User: The target is a flavodoxin-like domain-containing protein from Actinomycetes.
Target sequence: MTVHLTYGTATHTGSELAQLITERTGITFNSHDSYYRGKYEAADIPAGRVEIQPNTIPSDDGHDDLYTPNHPDIRTLLLISTSDPNRDLTTQLGSIDGLHPLTERAT
Starting antibody Fv: VH: QVQLVQSGAEVKKPGASVKVSCKASGYTFTSRGLNWVRQAPGQGLEWMGWIKPHSGDTNYAQKVQGRVTMTADTSTSTAYMDLRSLRSDDTAVYYCARFYPFMINGLLIVKQVWGQGTTVTVSS VL: DIVMTQTPLSLSVTPGQPASISCKSSQSLDDSDGDTDFYWYLQKPGQPPQLLIYEISNRASGVPDRFSGSGSGTDFTLKISRVEAEDVGIYYCMQNTDIQMTFGQGTKVEIK

Folding the sequences together gives this model.
Amino acid sequence: MTVHLTYGTATHTGSELAQLITERTGITFNSHDSYYRGKYEAADIPAGRVEIQPNTIPSDDGHDDLYTPNHPDIRTLLLISTSDPNRDLTTQLGSIDGLHPLTERAT
Amino acid sequence: QVQLVQSGAEVKKPGASVKVSCKASGYTFTSRGLNWVRQAPGQGLEWMGWIKPHSGDTNYAQKVQGRVTMTADTSTSTAYMDLRSLRSDDTAVYYCARFYPFMINGLLIVKQVWGQGTTVTVSS
Amino acid sequence: DIVMTQTPLSLSVTPGQPASISCKSSQSLDDSDGDTDFYWYLQKPGQPPQLLIYEISNRASGVPDRFSGSGSGTDFTLKISRVEAEDVGIYYCMQNTDIQMTFGQGTKVEIK
Repeated sequence: MTVHLTYGTATHTGSELAQLITERTGITFNSHDSYYRGKYEAADIPAGRVEIQPNTIPSDDGHDDLYTPNHPDIRTLLLISTSDPNRDLTTQLGSIDGLHPLTERAT
Repeated sequence: QVQLVQSGAEVKKPGASVKVSCKASGYTFTSRGLNWVRQAPGQGLEWMGWIKPHSGDTNYAQKVQGRVTMTADTSTSTAYMDLRSLRSDDTAVYYCARFYPFMINGLLIVKQVWGQGTTVTVSS
Repeated sequence: DIVMTQTPLSLSVTPGQPASISCKSSQSLDDSDGDTDFYWYLQKPGQPPQLLIYEISNRASGVPDRFSGSGSGTDFTLKISRVEAEDVGIYYCMQNTDIQMTFGQGTKVEIK
């Protein structure tokens, strides 16, 4: 079973959020530049993966759709996929001002 | 529903031209580029080029450079691939395709949509 | 152009058995950004191609977890942990790490 957690922030950029998470958790992110996703930060963790990306879907025409249209004020998304959900990680994330849980889903 | 619907089959003689259309629906046509890929009978996939509909920018495969023109009509959400100086080895199914990322229930997903294909037969 | 070479070109698999397909590029697909634009496609009989794997190891929408991709540099692998009847078709690798896209020649997968 894999749990998918989504957090969002209206105030932090992707790089700012990556720094804050590294400071609180020790997770080290690598920068990525995907042709289809655009720029994002990602880290592998023992039981999963953590990614940070904009809420905007990259476009050629400046008509940017949102990944989470129900949250139009969110600028940056934090995506966590894990087979071993960890209360310590959730608690550490809760210490970050302006970072809010949006969704949780098991698959 | 995101769809790409292509024009019907064509039969052409060597030396003629063909223009295949690809009409988009269910998404903003200009938001992402569109690729053309062909497949000769019993053969593999061959990329032909891409177009960015908002700007008209194109990039063509070397094998067809000089014989292909890709255009887009933003008012009808339709892309076109015009292949000139046809040869028998241009006989193929021609596809249009595009990628898009999206979220479902908090999960990031990348999807690619393909048209149904357009058969072009070049014979004397 | 970067040449993509697939092996084997044909594969006959008993249902429920694993399958593995190799794709080798004529030059390294590693780039300075740390991302590799390497893809796997499946073309089922009578259908357009469909994306299976993007960026080496990420499954596309609706792709079952029995499909996995791996690799780096010039060597890439698609694995199917248990082949099912619906997996029949031709599998293609594709690269898009320069100004041109190129496909492998395809691997036909059949079941007995």

Expert: All structures and changes in binding described here are predictions, not measurements.

User: Numbering each chain sequentially, what does heavy Gly33Pro do?

Expert: Predicted binding is essentially unchanged, so the starting design stays. It has no reliable pose to compare with, though in the variant this CDR-H1 proline rests against target Tyr35.

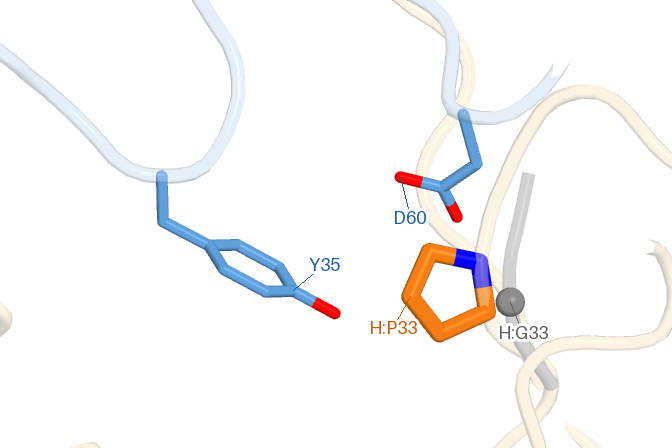
Heavy Gly33Pro near target Tyr35 and Asp60, with the old residue gray, the new one orange and the target blue. Here and below, any dashes link polar atoms that lie close in one sampled model; the discussion ignores those that don't recur across predictions.

User: What about light Gly34Lys, in CDR-L1?

Expert: It is predicted to strengthen binding and becomes the best design so far. A credible pose emerges, with the lysine lying against target Asp33 and Tyr35. Its salt bridge to that aspartate, impossible for glycine, may help anchor the loop.

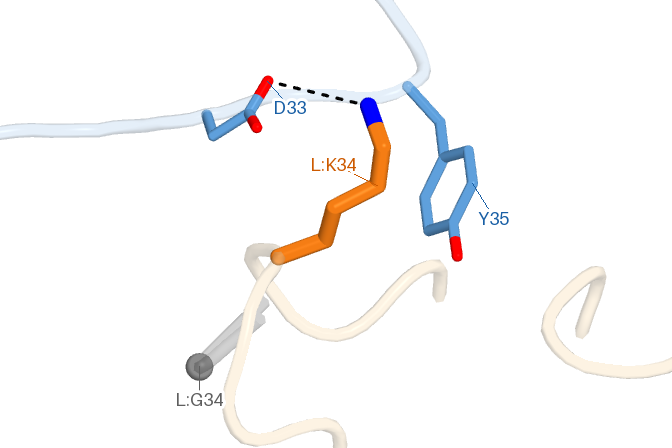
Light Gly34Lys with target Asp33 and Tyr35, the old binder overlaid on the new pose.

User: And heavy Thr30Leu and Gly106Lys with light Asp31Ile?

Expert: Predicted affinity falls sharply, and the pose becomes unreliable. Leucine cannot make the hydrogen bond heavy Thr30 had with target Asp61, while the other two positions only grazed the target. Any of the three could be responsible.

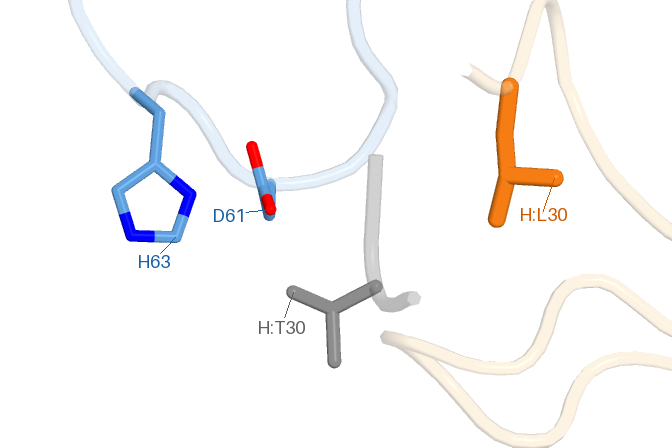
Heavy Thr30Leu with target Asp61 and His63, the variant overlaid on the earlier pose.

User: How does light Asp37Glu fare?

Expert: It ranks about level and is not kept. The longer CDR-L1 acid still touches target Tyr35 and adds a hydrogen bond to its backbone, but heavy Arg32 loses touch with target Pro58, perhaps offsetting that.

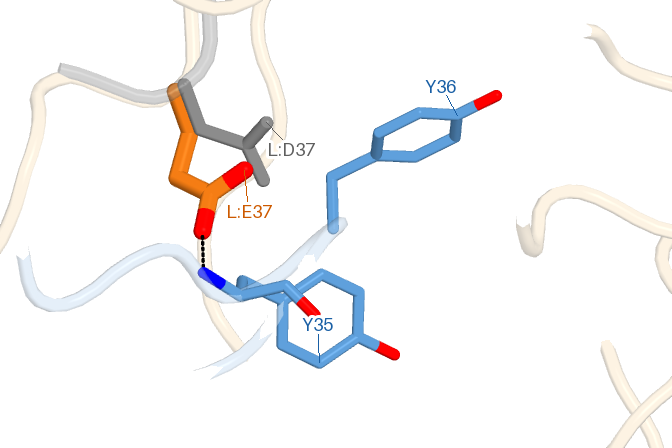
Light Asp37Glu beside target Tyr35 and Tyr36.

User: What if light Asp37Glu comes with heavy Pro101Val and Val110Leu?

Expert: That is a predicted gain, and all three carry forward. In CDR-H3, Val101 keeps proline's contact with target Tyr36 and trades Arg37 for Tyr67, while Leu110 stays on Tyr36. Heavy Arg32 gains target Tyr35, Tyr36 and a salt bridge to Asp60, though its bond to Pro58 and heavy Thr30's to Asp61 disappear. Since Glu37 alone was neutral, the heavy mutations probably matter, perhaps by fitting the tyrosines better.

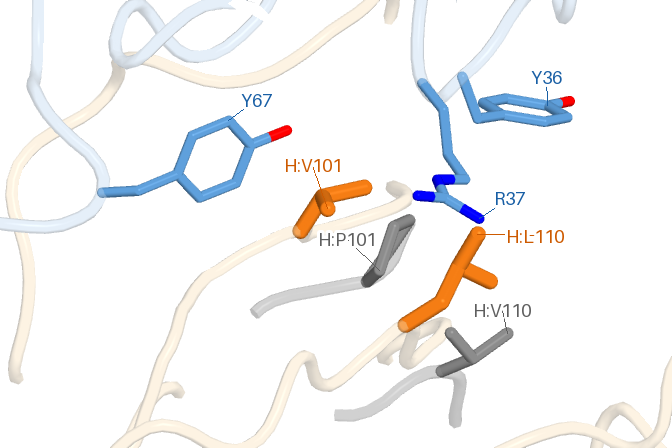
Heavy Pro101Val and Val110Leu with target Tyr36, Arg37 and Tyr67.

User: What happens with heavy Phe29Met and Leu108Val?

Expert: The pair ranks higher and becomes the best design so far. Phe29 only brushed target Asp61, and methionine finds no lasting partner. Val108 meets target Arg37 and Tyr67 just as leucine did, so the contacts leave the improvement unexplained.

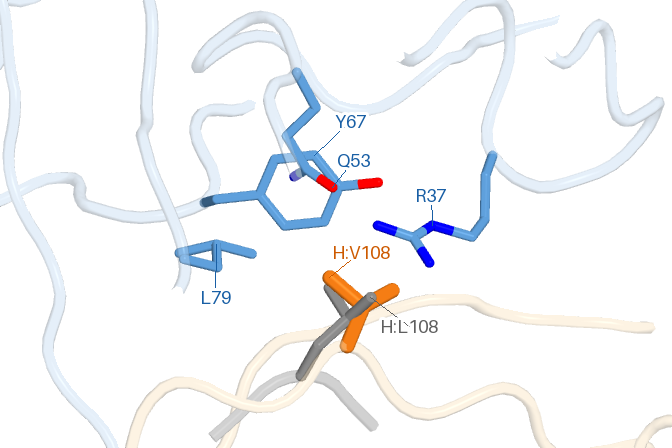
Heavy Leu108Val among target Arg37, Gln53, Tyr67 and Leu79.

User: And heavy Arg32Lys, Gly33Gln and Val108Pro with light Asp33Asn?

Expert: They are predicted to weaken binding. Lys32 keeps the hydrogen bond to target Tyr35's backbone but lacks arginine's salt bridge to Asp60, and Pro108 exchanges target Tyr67 for Leu79. Either could cost something, whereas contacts at position 33 of both chains are unchanged.

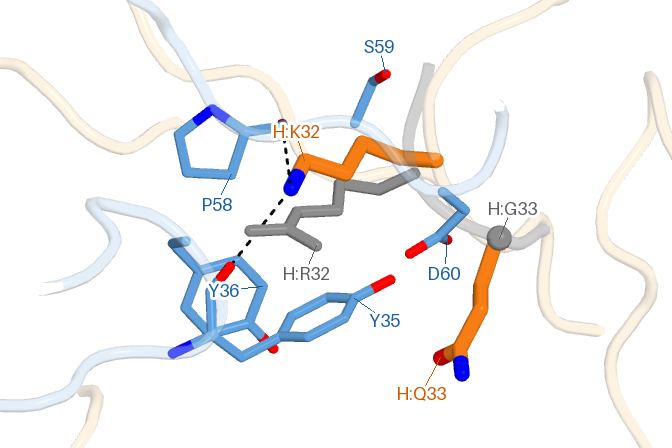
Heavy Arg32Lys and Gly33Gln near target Tyr35, Pro58 and Asp60.

User: What does heavy Met29Ser do?

Expert: Predicted affinity rises, and the serine is kept. It settles against target Asp65, where methionine had no stable contact, and light Glu37 gains a hydrogen bond to target Tyr35's backbone. A small polar residue may suit this acidic loop better.

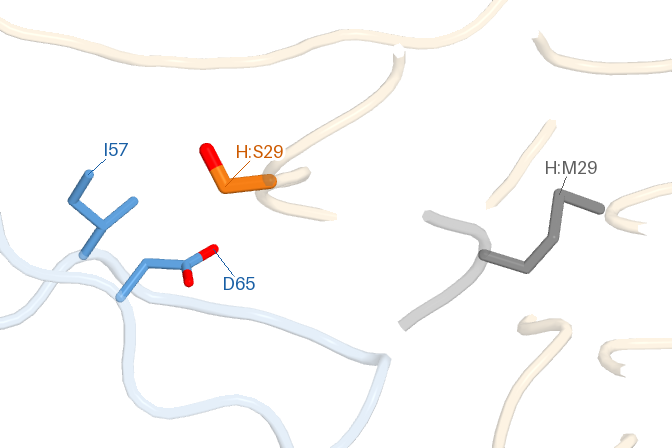
Heavy Met29Ser with target Ile57 and Asp65, the old binder overlaid on the new pose.

User: How about heavy Val108Ile?

Expert: Predicted binding holds steady, so valine stays. Isoleucine reaches target Gln53 and Leu79 as well as Arg37 and Tyr67, but heavy Met103 loses Leu79. The extra carbon may mostly take over a neighbor's packing.

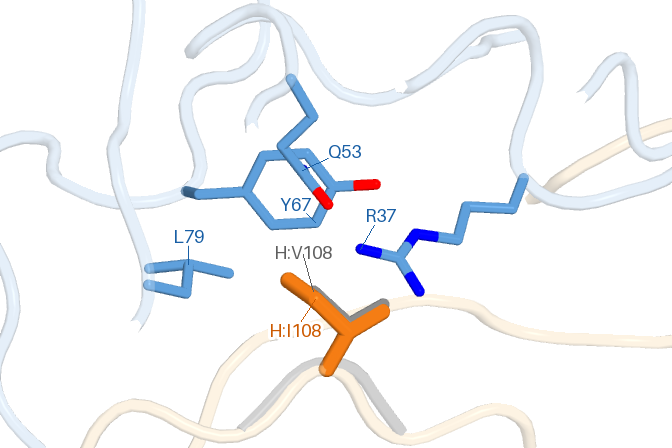
Heavy Val108Ile among target Arg37, Gln53, Tyr67 and Leu79.

User: And heavy Arg32Tyr?

Expert: This is a predicted loss. Tyrosine lies against target Tyr35, Tyr36 and Pro58 and hydrogen-bonds to the backbones of the latter two. However, arginine's Asp60 salt bridge and Tyr35 hydrogen bond go, as does heavy Ser29's contact with Asp65. The new contacts apparently do not compensate.

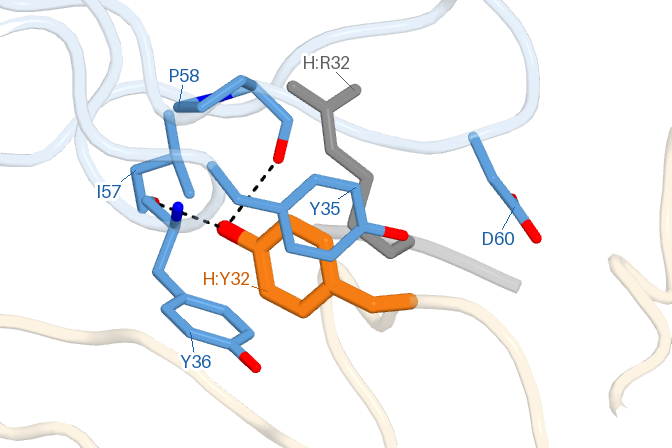
Heavy Arg32Tyr with target Tyr35, Tyr36, Pro58 and Asp60.

User: What about heavy Ser29Leu, Phe99Trp and Met103Gly with light Tyr39Arg?

Expert: The variant ranks far lower, with no trustworthy pose. Glycine removes a side chain that covered target Tyr67, Leu77 and Leu79. Heavy Phe99 and light Tyr39 both touched target Tyr36, and heavy Ser29 touched Asp65, so several patches are disturbed at once.

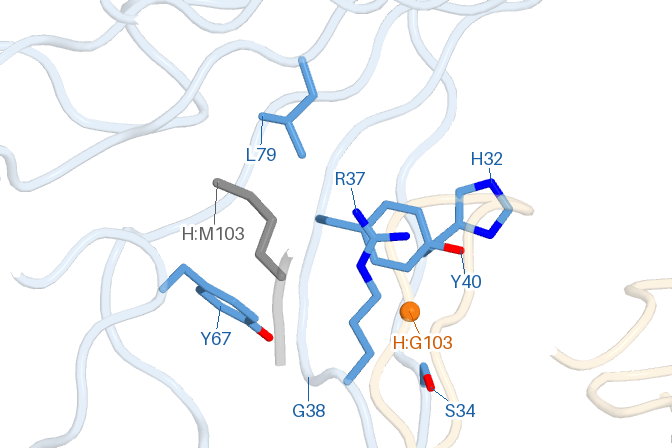
Heavy Met103Gly with target Arg37, Tyr67 and Leu79, the variant overlaid on the earlier pose.

User: And heavy Arg32Gln, Phe99Tyr and Gly106Arg with light Asp35Asn?

Expert: They are predicted to diminish binding greatly. Gln32 gives up target Asp60 and Tyr36, and light Asn35 loses aspartate's hydrogen bond to target His32. Tyr99 stays on target Tyr36, while Arg106 reaches His4 and Glu104. The lost polar pairings are plausible causes, but neither is isolated.

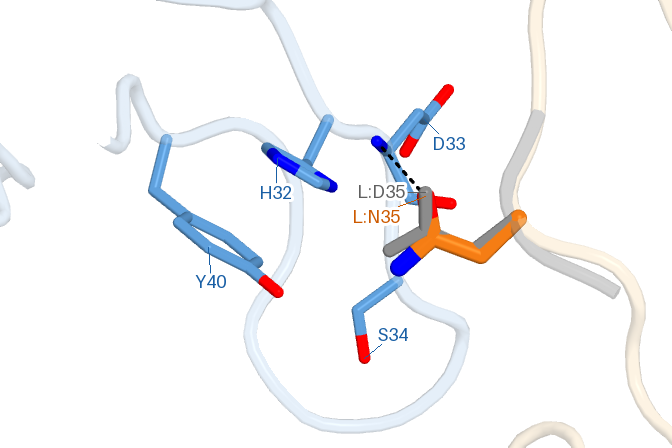
Light Asp35Asn with target His32, Asp33 and Ser34.

User: What of heavy Tyr27Pro and Gly106Phe with light Glu55Pro and Asp98Leu?

Expert: The result is a large predicted loss. Phe106 adds packing on target Thr6, Thr68 and Thr103, and Leu98 on Tyr35, but Pro55 in CDR-L2 cannot keep glutamate's hydrogen bond to target Ser34. Position 27 has no stable contact either way, although the prolines could distort their loops.

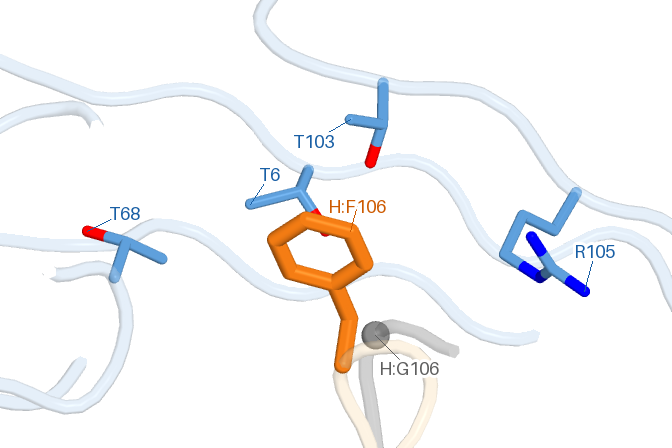
Heavy Gly106Phe with target Thr6, Thr68 and Thr103.

User: How do heavy Arg32His and Gly106Ser fare?

Expert: Predicted affinity hardly moves, and neither is kept. Histidine stays on target Tyr35 and Tyr36 without the Asp60 salt bridge. Serine, where glycine made only glancing contact, touches target His4 and hydrogen-bonds to Thr6. A loss and a gain may be cancelling.

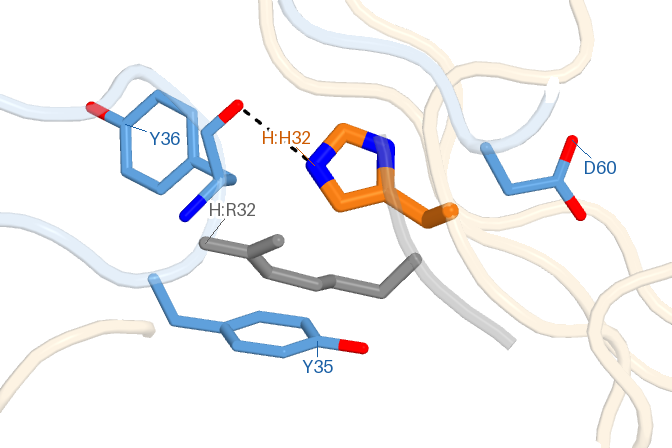
Heavy Arg32His with target Tyr35, Tyr36 and Asp60.

User: And heavy Met103Leu and Gly106Ser with light Asn96Ile and Asp98Asn?

Expert: Together they are predicted to boost binding, and all are kept. Ser106 hydrogen-bonds to target Thr6's side chain and the backbone of Leu5 and Thr6. Leu103 retains target Tyr67 and Leu79 but not Leu77. In CDR-L3, Ile96 turns a glancing contact with target Tyr35 into packing, while Asn98 has no regular partner. Both the new hydrogen bonds and the nonpolar packing may contribute.

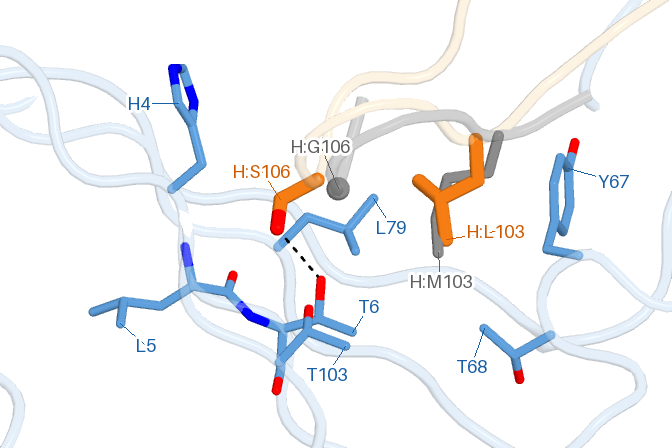
Heavy Met103Leu and Gly106Ser with target Leu5, Thr6, Tyr67 and Leu79.

User: Which design is best overall?

Expert: That last variant, which ranks far higher than the start and has a confidently predicted interface. It carries heavy Ser29, Val101, Leu103, Ser106, Val108 and Leu110, and light Lys34, Glu37, Ile96 and Asn98.
Its sequence is: VH: QVQLVQSGAEVKKPGASVKVSCKASGYTSTSRGLNWVRQAPGQGLEWMGWIKPHSGDTNYAQKVQGRVTMTADTSTSTAYMDLRSLRSDDTAVYYCARFYVFLINSLVILKQVWGQGTTVTVSS VL: DIVMTQTPLSLSVTPGQPASISCKSSQSLDDSDKDTEFYWYLQKPGQPPQLLIYEISNRASGVPDRFSGSGSGTDFTLKISRVEAEDVGIYYCMQITNIQMTFGQGTKVEIK

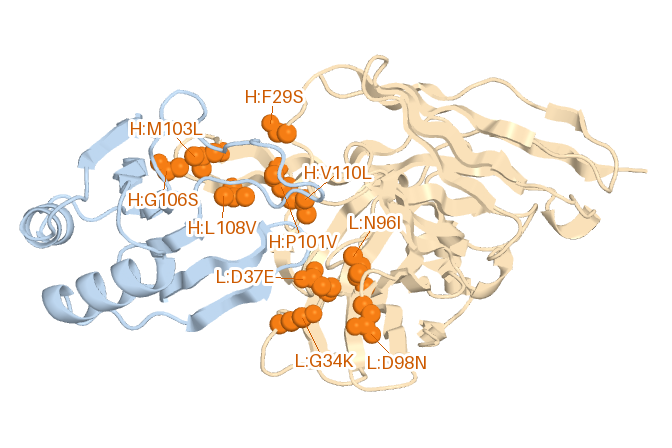
The final complex, target pale blue and binder pale orange, with side chains that differ from the start as orange spheres.

User: What does this target want from a binder?

Expert: The predictions favor nonpolar packing around target Tyr35, Tyr36, Tyr67 and Leu79, supplied by heavy Phe99, medium aliphatic residues at heavy 101, 103, 108 and 110, and light Ile96.

Around that core they favor polar partners: light Asp35 for target His32, light Glu55 for Ser34, heavy His54 for Asp61, and heavy Ser106 for the strand at Thr6. Light Lys34 and heavy Ser29 each help alone, although the final model lacks the lysine's salt bridge and the serine's Asp65 contact. Heavy Arg32 bonds to target Tyr35's backbone, and no variant replacing it ranks higher, though its salt bridge is also absent at the end.

They argue against tyrosine at heavy 32. More tentatively, because these mutations come in groups, they disfavor bulky residues at heavy 106, glycine at heavy 103, and removing the acids at light 35 and 55.